The target was a Gcp-like domain-containing protein from Acetobacter.

Target sequence: MNATSAPPELPDPRRIIVLDASPTGENVGARVGAIEKNTKNDLSLAASANQAGHEGIGALPVMLETCLKEAGWINPDLIAVIVGPGSFTGLRTACALAAGLAFGAECPVVGVTRGEALASRLNEQVTARKLNGWLCVYGARRGRWFVESVAGDVIAVESATWRPASAAWLLAGDAATDCAAMLSDEKCQTAPVSEADFEAIAGVALARLKGALPPRSALPLYVDPPEAKLPRAGLRARPQ

Starting minibinder sequence: MSLFEELEQQAKDIQEVFGDADQDEIEEMLEDNGEETQEKPEKIDEQLEKFKKLAGEVHIEYKNQ

This is the structural model for those sequences.
Amino acid sequence: MNATSAPPELPDPRRIIVLDASPTGENVGARVGAIEKNTKNDLSLAASANQAGHEGIGALPVMLETCLKEAGWINPDLIAVIVGPGSFTGLRTACALAAGLAFGAECPVVGVTRGEALASRLNEQVTARKLNGWLCVYGARRGRWFVESVAGDVIAVESATWRPASAAWLLAGDAATDCAAMLSDEKCQTAPVSEADFEAIAGVALARLKGALPPRSALPLYVDPPEAKLPRAGLRARPQ
Amino acid sequence: MSLFEELEQQAKDIQEVFGDADQDEIEEMLEDNGEETQEKPEKIDEQLEKFKKLAGEVHIEYKNQ
Repeated sequence: MNATSAPPELPDPRRIIVLDASPTGENVGARVGAIEKNTKNDLSLAASANQAGHEGIGALPVMLETCLKEAGWINPDLIAVIVGPGSFTGLRTACALAAGLAFGAECPVVGVTRGEALASRLNEQVTARKLNGWLCVYGARRGRWFVESVAGDVIAVESATWRPASAAWLLAGDAATDCAAMLSDEKCQTAPVSEADFEAIAGVALARLKGALPPRSALPLYVDPPEAKLPRAGLRARPQ
Repeated sequence: MSLFEELEQQAKDIQEVFGDADQDEIEEMLEDNGEETQEKPEKIDEQLEKFKKLAGEVHIEYKNQ
């Protein structure tokens, strides 16, 4: 009298598109990756395209077409999109492309922050170097940085005056070296990686899809206003 | 033109509206100009919605091949 003995299987995507138009300032540009997942859960790059500069954001659809053709895919079965921090139009364009594509392909879409894509590697290095934690520091316009912590909060700060809470930090991101120079007498170190590869982004999206991480849709992440007197990055949650 | 080429044109049009701004700069830029500029965020939302709808149609084209 009972239903079948097993519940439906969790999704097992094999063809993953990754969209990223998050960098801004000197690093503005966009990239697309096509990631295959095999039955052993190994991830490999089947195709990719990138274009630096402001025209890279406009090129997202053609880069996507190139990746789909080179991978030999009719449809992806998972789309991952970087949701920030970074370029206003880049993030919104990439998220809109991701959401529309997913609707048409009838597949899930998952958001990934830039720091989430680095977190596994950074956590390992924090442990190995006996540091207190990591901060991702990204270049922003007009003398600022975006700072992202393991807690997932992102703030915009003035690069000339901002200091994190006193701790032994591992600094990552495309402004990590500049940040380390500003903190010169601190216990901080820089990581050898400034951006995630496509496999890392796809890995976070897969974990999120399977419920190992809280849900995140294809919407740009919230960046805390700089005028608020909030705790240092990574230390306090912002009130609702 | 193909649907991907049309998407590319729409993405270029969106980029030209706001160009270089970062996530946290849009409200600051609007306030600094001293003009009534609330229309720029609303205009980009309309363009993004059209872009998203078109992006959904490209998979219909491939799905039936």

All structures and outcomes described here were computed predictions, and binding was never measured.

In step 1, mutation of F to Q at position 4 was predicted to destabilize the complex severely. In the parent, the starting design, this first-helix phenylalanine lay against target P61, L64 and E65, whereas the variant could not be placed reliably. A polar amide was probably a poor substitute for an aromatic ring on that helical surface.

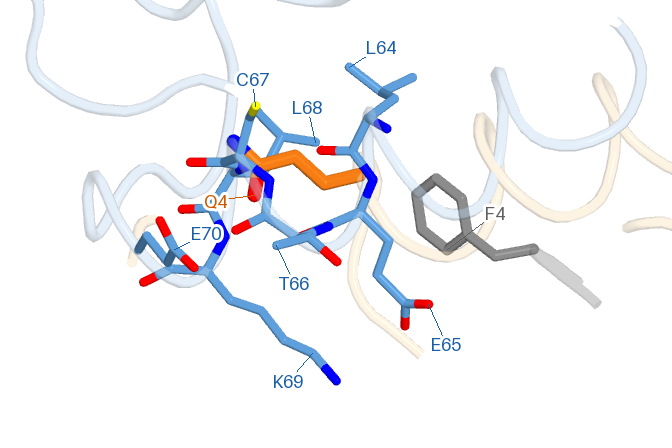
F to Q at position 4, overlaid on the parent's pose near target L64, E65 and L68, with the old side chain gray, the new one orange and target residues blue. Here and below, any dashes link polar atoms that lie close in one sampled model; a bond that most other predictions lack is treated as absent in the text.

Step 2, D to L at position 22, also gave a large predicted destabilization. From the loop after the first helix, the aspartate had formed a salt bridge with target R144, hydrogen-bonded to T24 and the R141 backbone, and rested against F146. Leucine has no side-chain group capable of those polar interactions, which may explain why no dependable binding mode emerged.

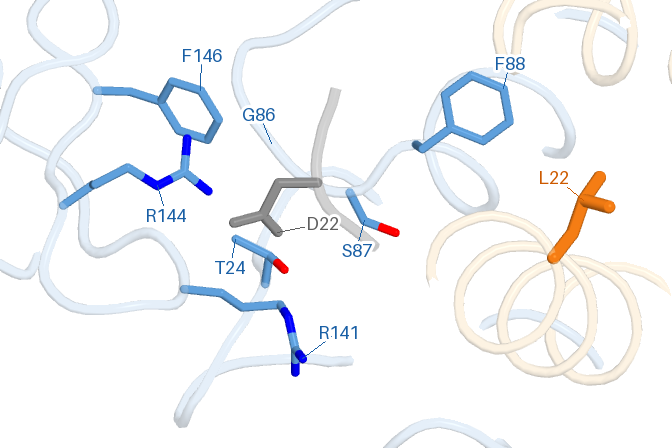
D to L at position 22, overlaid on the parent's pose among target T24, R141, R144 and F146.

Changing I to V at position 14 in step 3 was predicted to destabilize the complex. The first-helix isoleucine had only grazed target T89 and T93, and valine grazed T93 alone. The binder's third helix gained contacts with target G104 but lost a backbone hydrogen bond to G100. These small changes did not clearly explain the result.

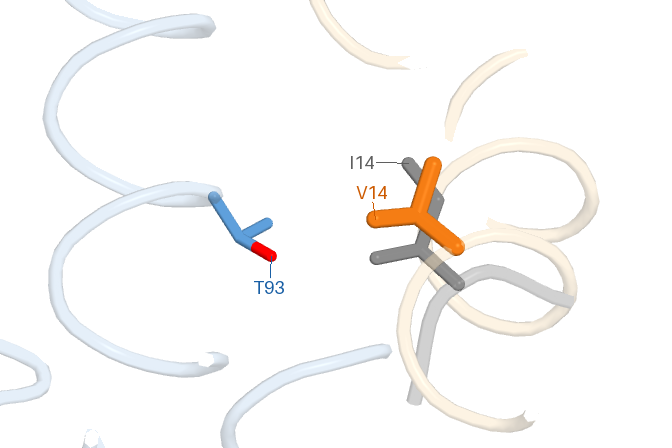
I to V at position 14, beside target T93.

Step 4, E to D at position 28, left predicted stability essentially unchanged. Both acids formed a salt bridge from the second helix to target R142, suggesting that a shorter reach was tolerated when the charge was kept. The starting design remained the parent.

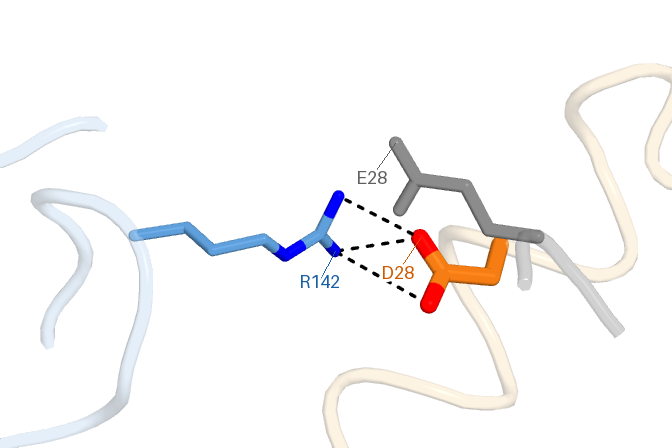
E to D at position 28, beside target R142.

In step 5, D to M at position 24 was predicted to stabilize the complex. The second-helix aspartate had paired with target R144 and touched F146, while methionine lay along R144 and reached A156, V223, P225 and P226. Its long, flexible side chain appeared to suit this largely nonpolar patch.

Elsewhere, binder E28 gained a salt bridge to target R144, perhaps replacing the one given up, and binder K63 hydrogen-bonded to the target G104 backbone. Binder D20 exchanged its packing and salt bridge with target R141 for a backbone hydrogen bond to T24, and binder D22 lost its own hydrogen bond to that threonine. This variant became the parent.

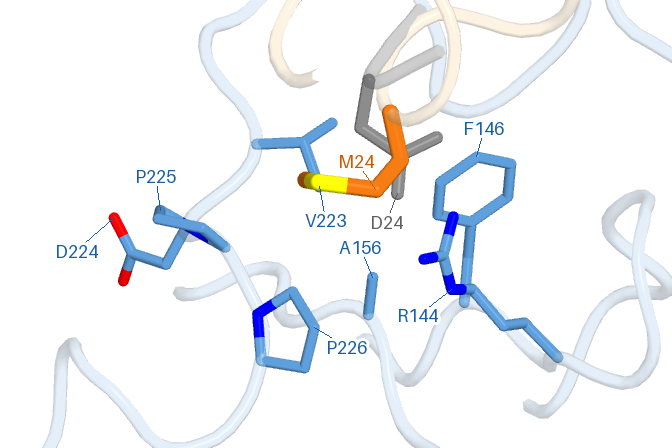
D to M at position 24, with target R144, F146, A156, V223, P225 and P226.

Step 6 applied F to Q at position 4 to the new parent, and the complex was predicted to be strongly destabilized. Without the ring that had covered target P61, L64 and E65, the binder again had no well-defined placement. Its methionine evidently did not compensate for the loss.

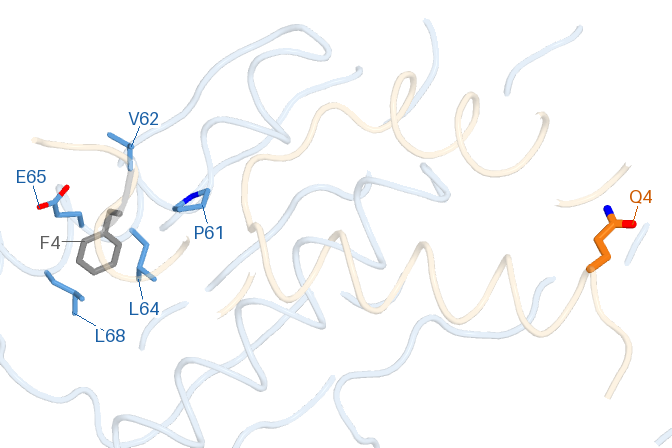
F to Q at position 4, overlaid on the parent's pose near target P61, V62, L64, E65 and L68.

For step 7, G to I at position 19, the prediction was a much less stable complex. The glycine, just past the binder's first helix, had only brushed target T89, and the variant's position on the target was uncertain. Lost contact was an unlikely cause. More plausibly, the loop needed backbone angles or tight spacing that a bulky, branched residue could not accommodate.

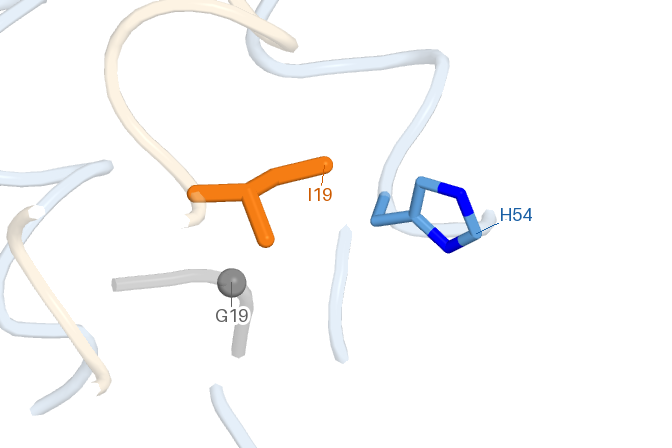
G to I at position 19, overlaid on the parent's pose near target H54.

Mutation of D to L at position 20, in step 8, was predicted to destabilize the complex greatly. This loop aspartate had rested on target H54 and hydrogen-bonded through its backbone to target T24. The leucine variant gave no trustworthy arrangement to compare, but a hydrophobic side chain may have been ill suited to these polar surroundings.

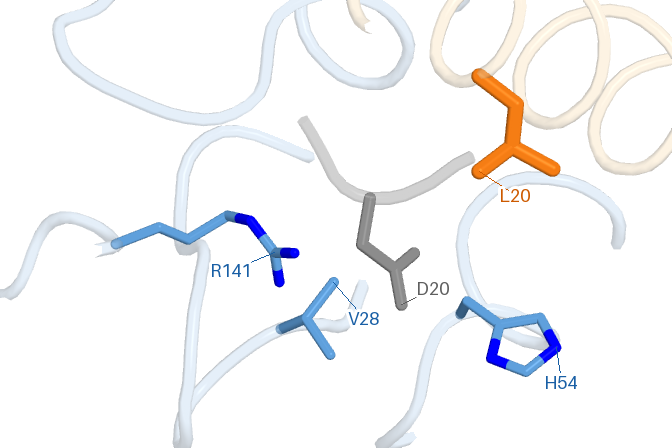
D to L at position 20, overlaid on the parent's pose near target V28, H54 and R141.

Step 9 introduced A to F at position 11 and sharply destabilized the modelled complex. The first-helix alanine had sat against target G58 and P61, and phenylalanine kept both contacts while adding T93. However, binder F51 lost its packing on target P61, and binder D20 lost its bond to target T24. The ring probably crowded a space better fitted to a methyl group.

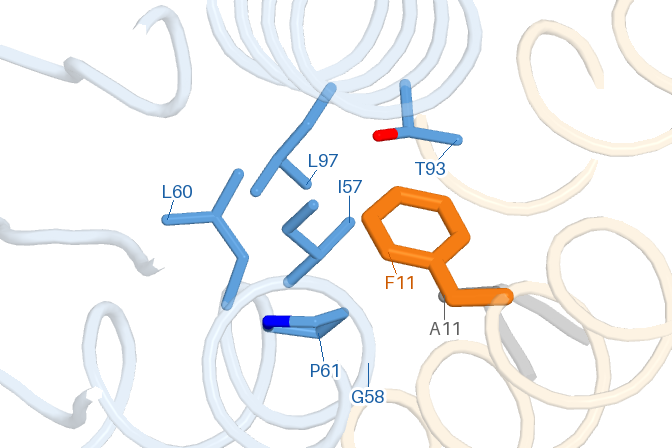
A to F at position 11, with target I57, G58, P61, T93 and L97.

In step 10, I to L at position 26 was predicted to destabilize the complex. Both isomers contacted target F88 from the second helix. The binder's third helix gained interactions with target R92, L97 and G100 but lost hydrogen bonds to the I74 and G104 backbones. Isoleucine's branching may have fitted the ring better, although the contacts did not settle the cause.

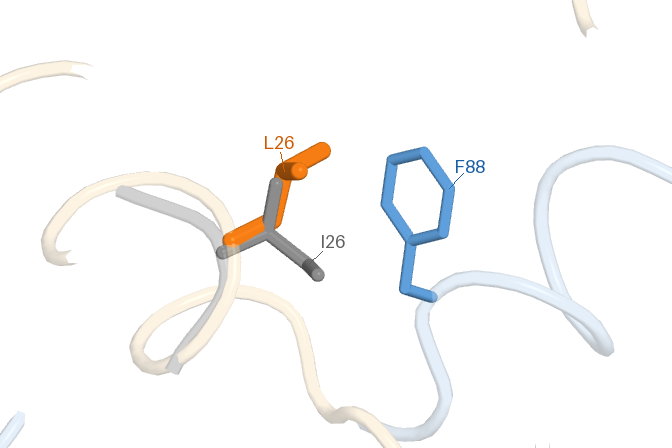
I to L at position 26, beside target F88.

Step 11, Q to E at position 15, likewise led to a predicted destabilization. The first-helix glutamine had lain against target H54, I57 and T89, and glutamate added a hydrogen bond to H54 but left T89. Binder D20 and D22 gained salt bridges to target R141 and R144, respectively, while their loop lost backbone hydrogen bonds to target T24 and F88. The seating of this loop seemed to matter more than extra charge pairs.

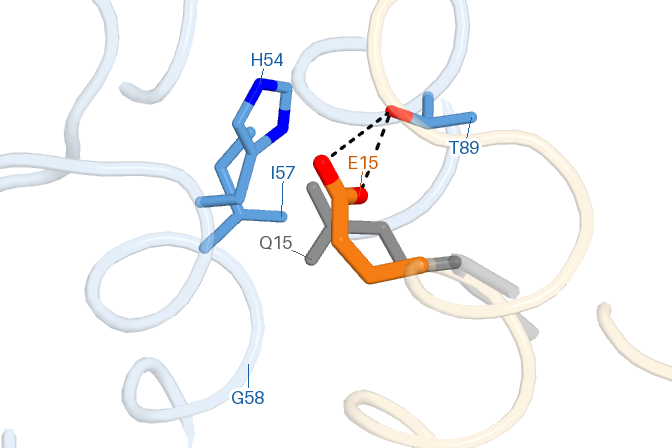
Q to E at position 15, with target H54, I57, G58 and T89.

With D to Q at position 20 in step 12, the complex was predicted to be less stable. Glutamine stayed on target H54 and formed side-chain and backbone hydrogen bonds to R141, but the bond to target T24 was gone. The penalty was smaller than with leucine, consistent with a site that preferred polar residues and, among those tried, the short, charged aspartate.

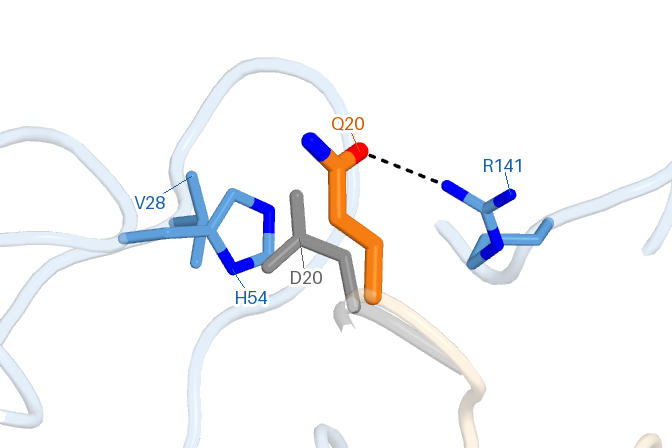
D to Q at position 20, with target V28, H54 and R141.

Step 13 changed I to T at position 14, which destabilized the predicted complex. Threonine kept neither of the faint contacts with target T89 and T93, although the binder gained salt bridges to target R141 and R92 and packing on A96. Since valine had also fared worse, the larger isoleucine may have supported local packing, possibly within the binder itself.

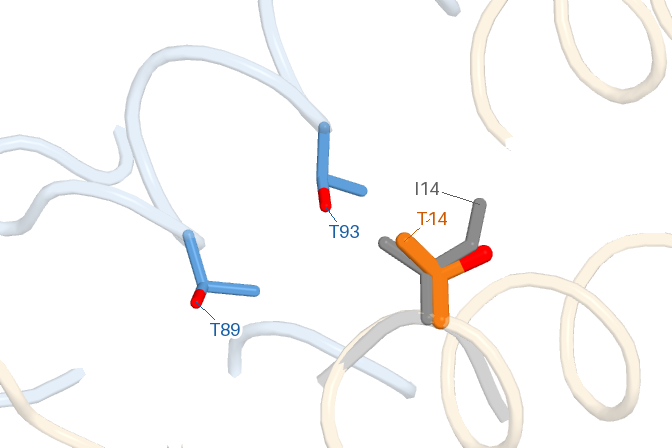
I to T at position 14, near target T89 and T93.

In step 14, D to V at position 22 was predicted to destabilize the complex substantially. The aspartate had nestled among target T24, R141 and F146 and hydrogen-bonded to the R141 backbone, whereas valine met F88 instead. The binder shifted, its F18 leaving target F88 and its D20 leaving target T24 and H54. As with leucine, a nonpolar side chain seemed unable to anchor the loop.

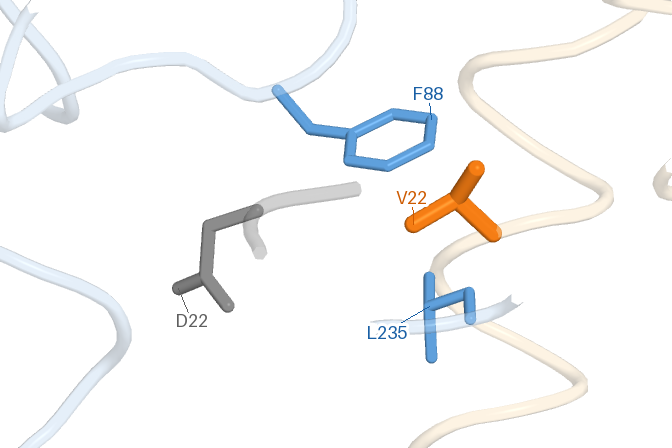
D to V at position 22, with the parent overlaid on the variant's pose near target F88 and L235.

Step 15, P to I at position 41, was predicted to stabilize the complex greatly. The third-helix proline had made no consistent target contact, and isoleucine only skimmed target F88, so direct contact hardly explained an effect this large. Proline lacks the amide hydrogen used in helical hydrogen bonding, and its replacement may have improved the helix or its packing within the binder. The mutation joined binder M24 in the new parent.

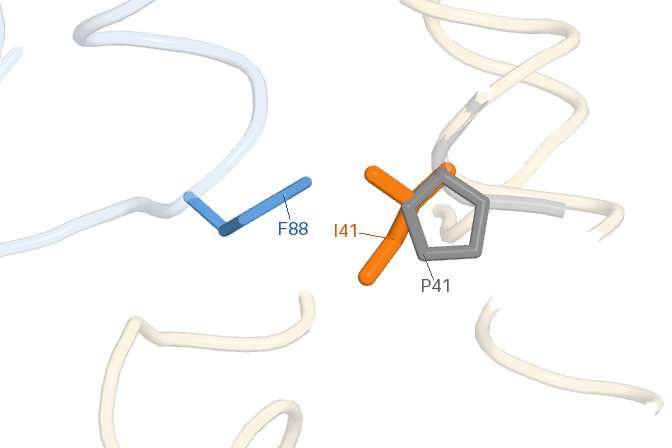
P to I at position 41, near target F88.

Step 16 applied D to V at position 22 to this parent, with a large predicted loss of complex stability. The contacts with target T24, R141 and F146 disappeared, and valine found no lasting partner. The binder shifted again, and its A21 and Q23 lost their backbone hydrogen bonds with target F88 and G86, supporting an anchoring role for the aspartate.

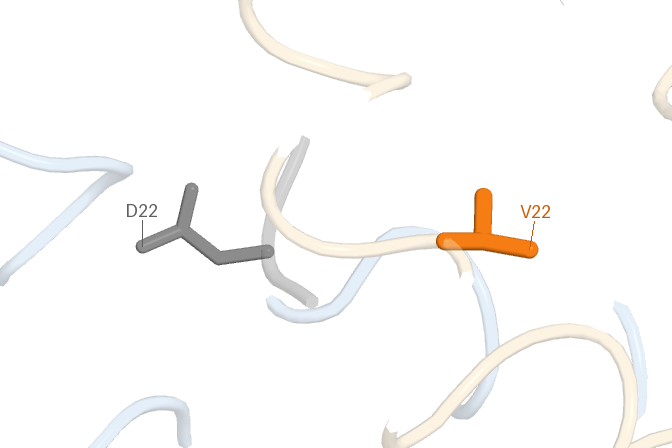
D to V at position 22, with the parent overlaid on the variant's pose.

The best design carried D to M at position 24 and P to I at position 41. It was predicted to form a much more stable complex than the starting design, with a confidently modelled interface.

Final sequence: MSLFEELEQQAKDIQEVFGDADQMEIEEMLEDNGEETQEKIEKIDEQLEKFKKLAGEVHIEYKNQ

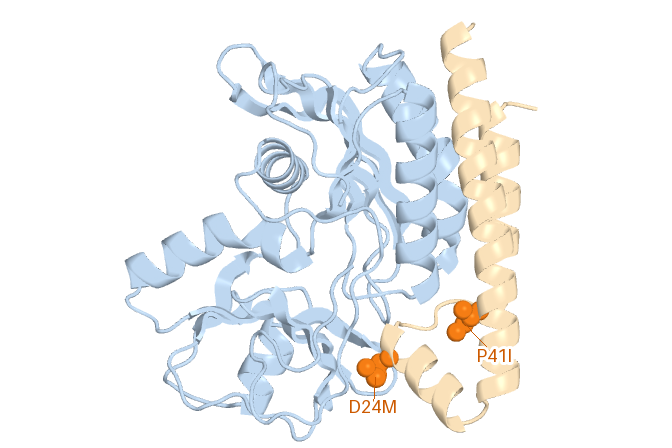
The final complex, with the target pale blue, the binder pale orange and the side chains that differ from the start as orange spheres.

Overall, the predictions favored nonpolar packing on either side of a polar binder loop. In the first helix, this meant aromatic F4 against target P61, L64 and E65, small A11 against target G58, neutral Q15 beside target H54, and isoleucine at position 14. In the loop, they favored G19, D20 and especially D22, which lay among target T24, R141 and F146, while binder A21 and Q23 paired with the target backbone at F88 and G86.

In the second helix, the preferred residues were the long, nonpolar M24 on target A156, V223 and P225, and I26 on target F88. Acidic binder E25 and E28 faced target R141, R142 and R144, and either acid served at position 28 in the starting design. The third helix did best with isoleucine rather than proline at position 41. Its F51, H59 and Y62 also carried the modelled interface but were never varied. The predictions most strongly disfavored glutamine at binder position 4, bulk at 11 or 19, and hydrophobic replacements at 20 or 22.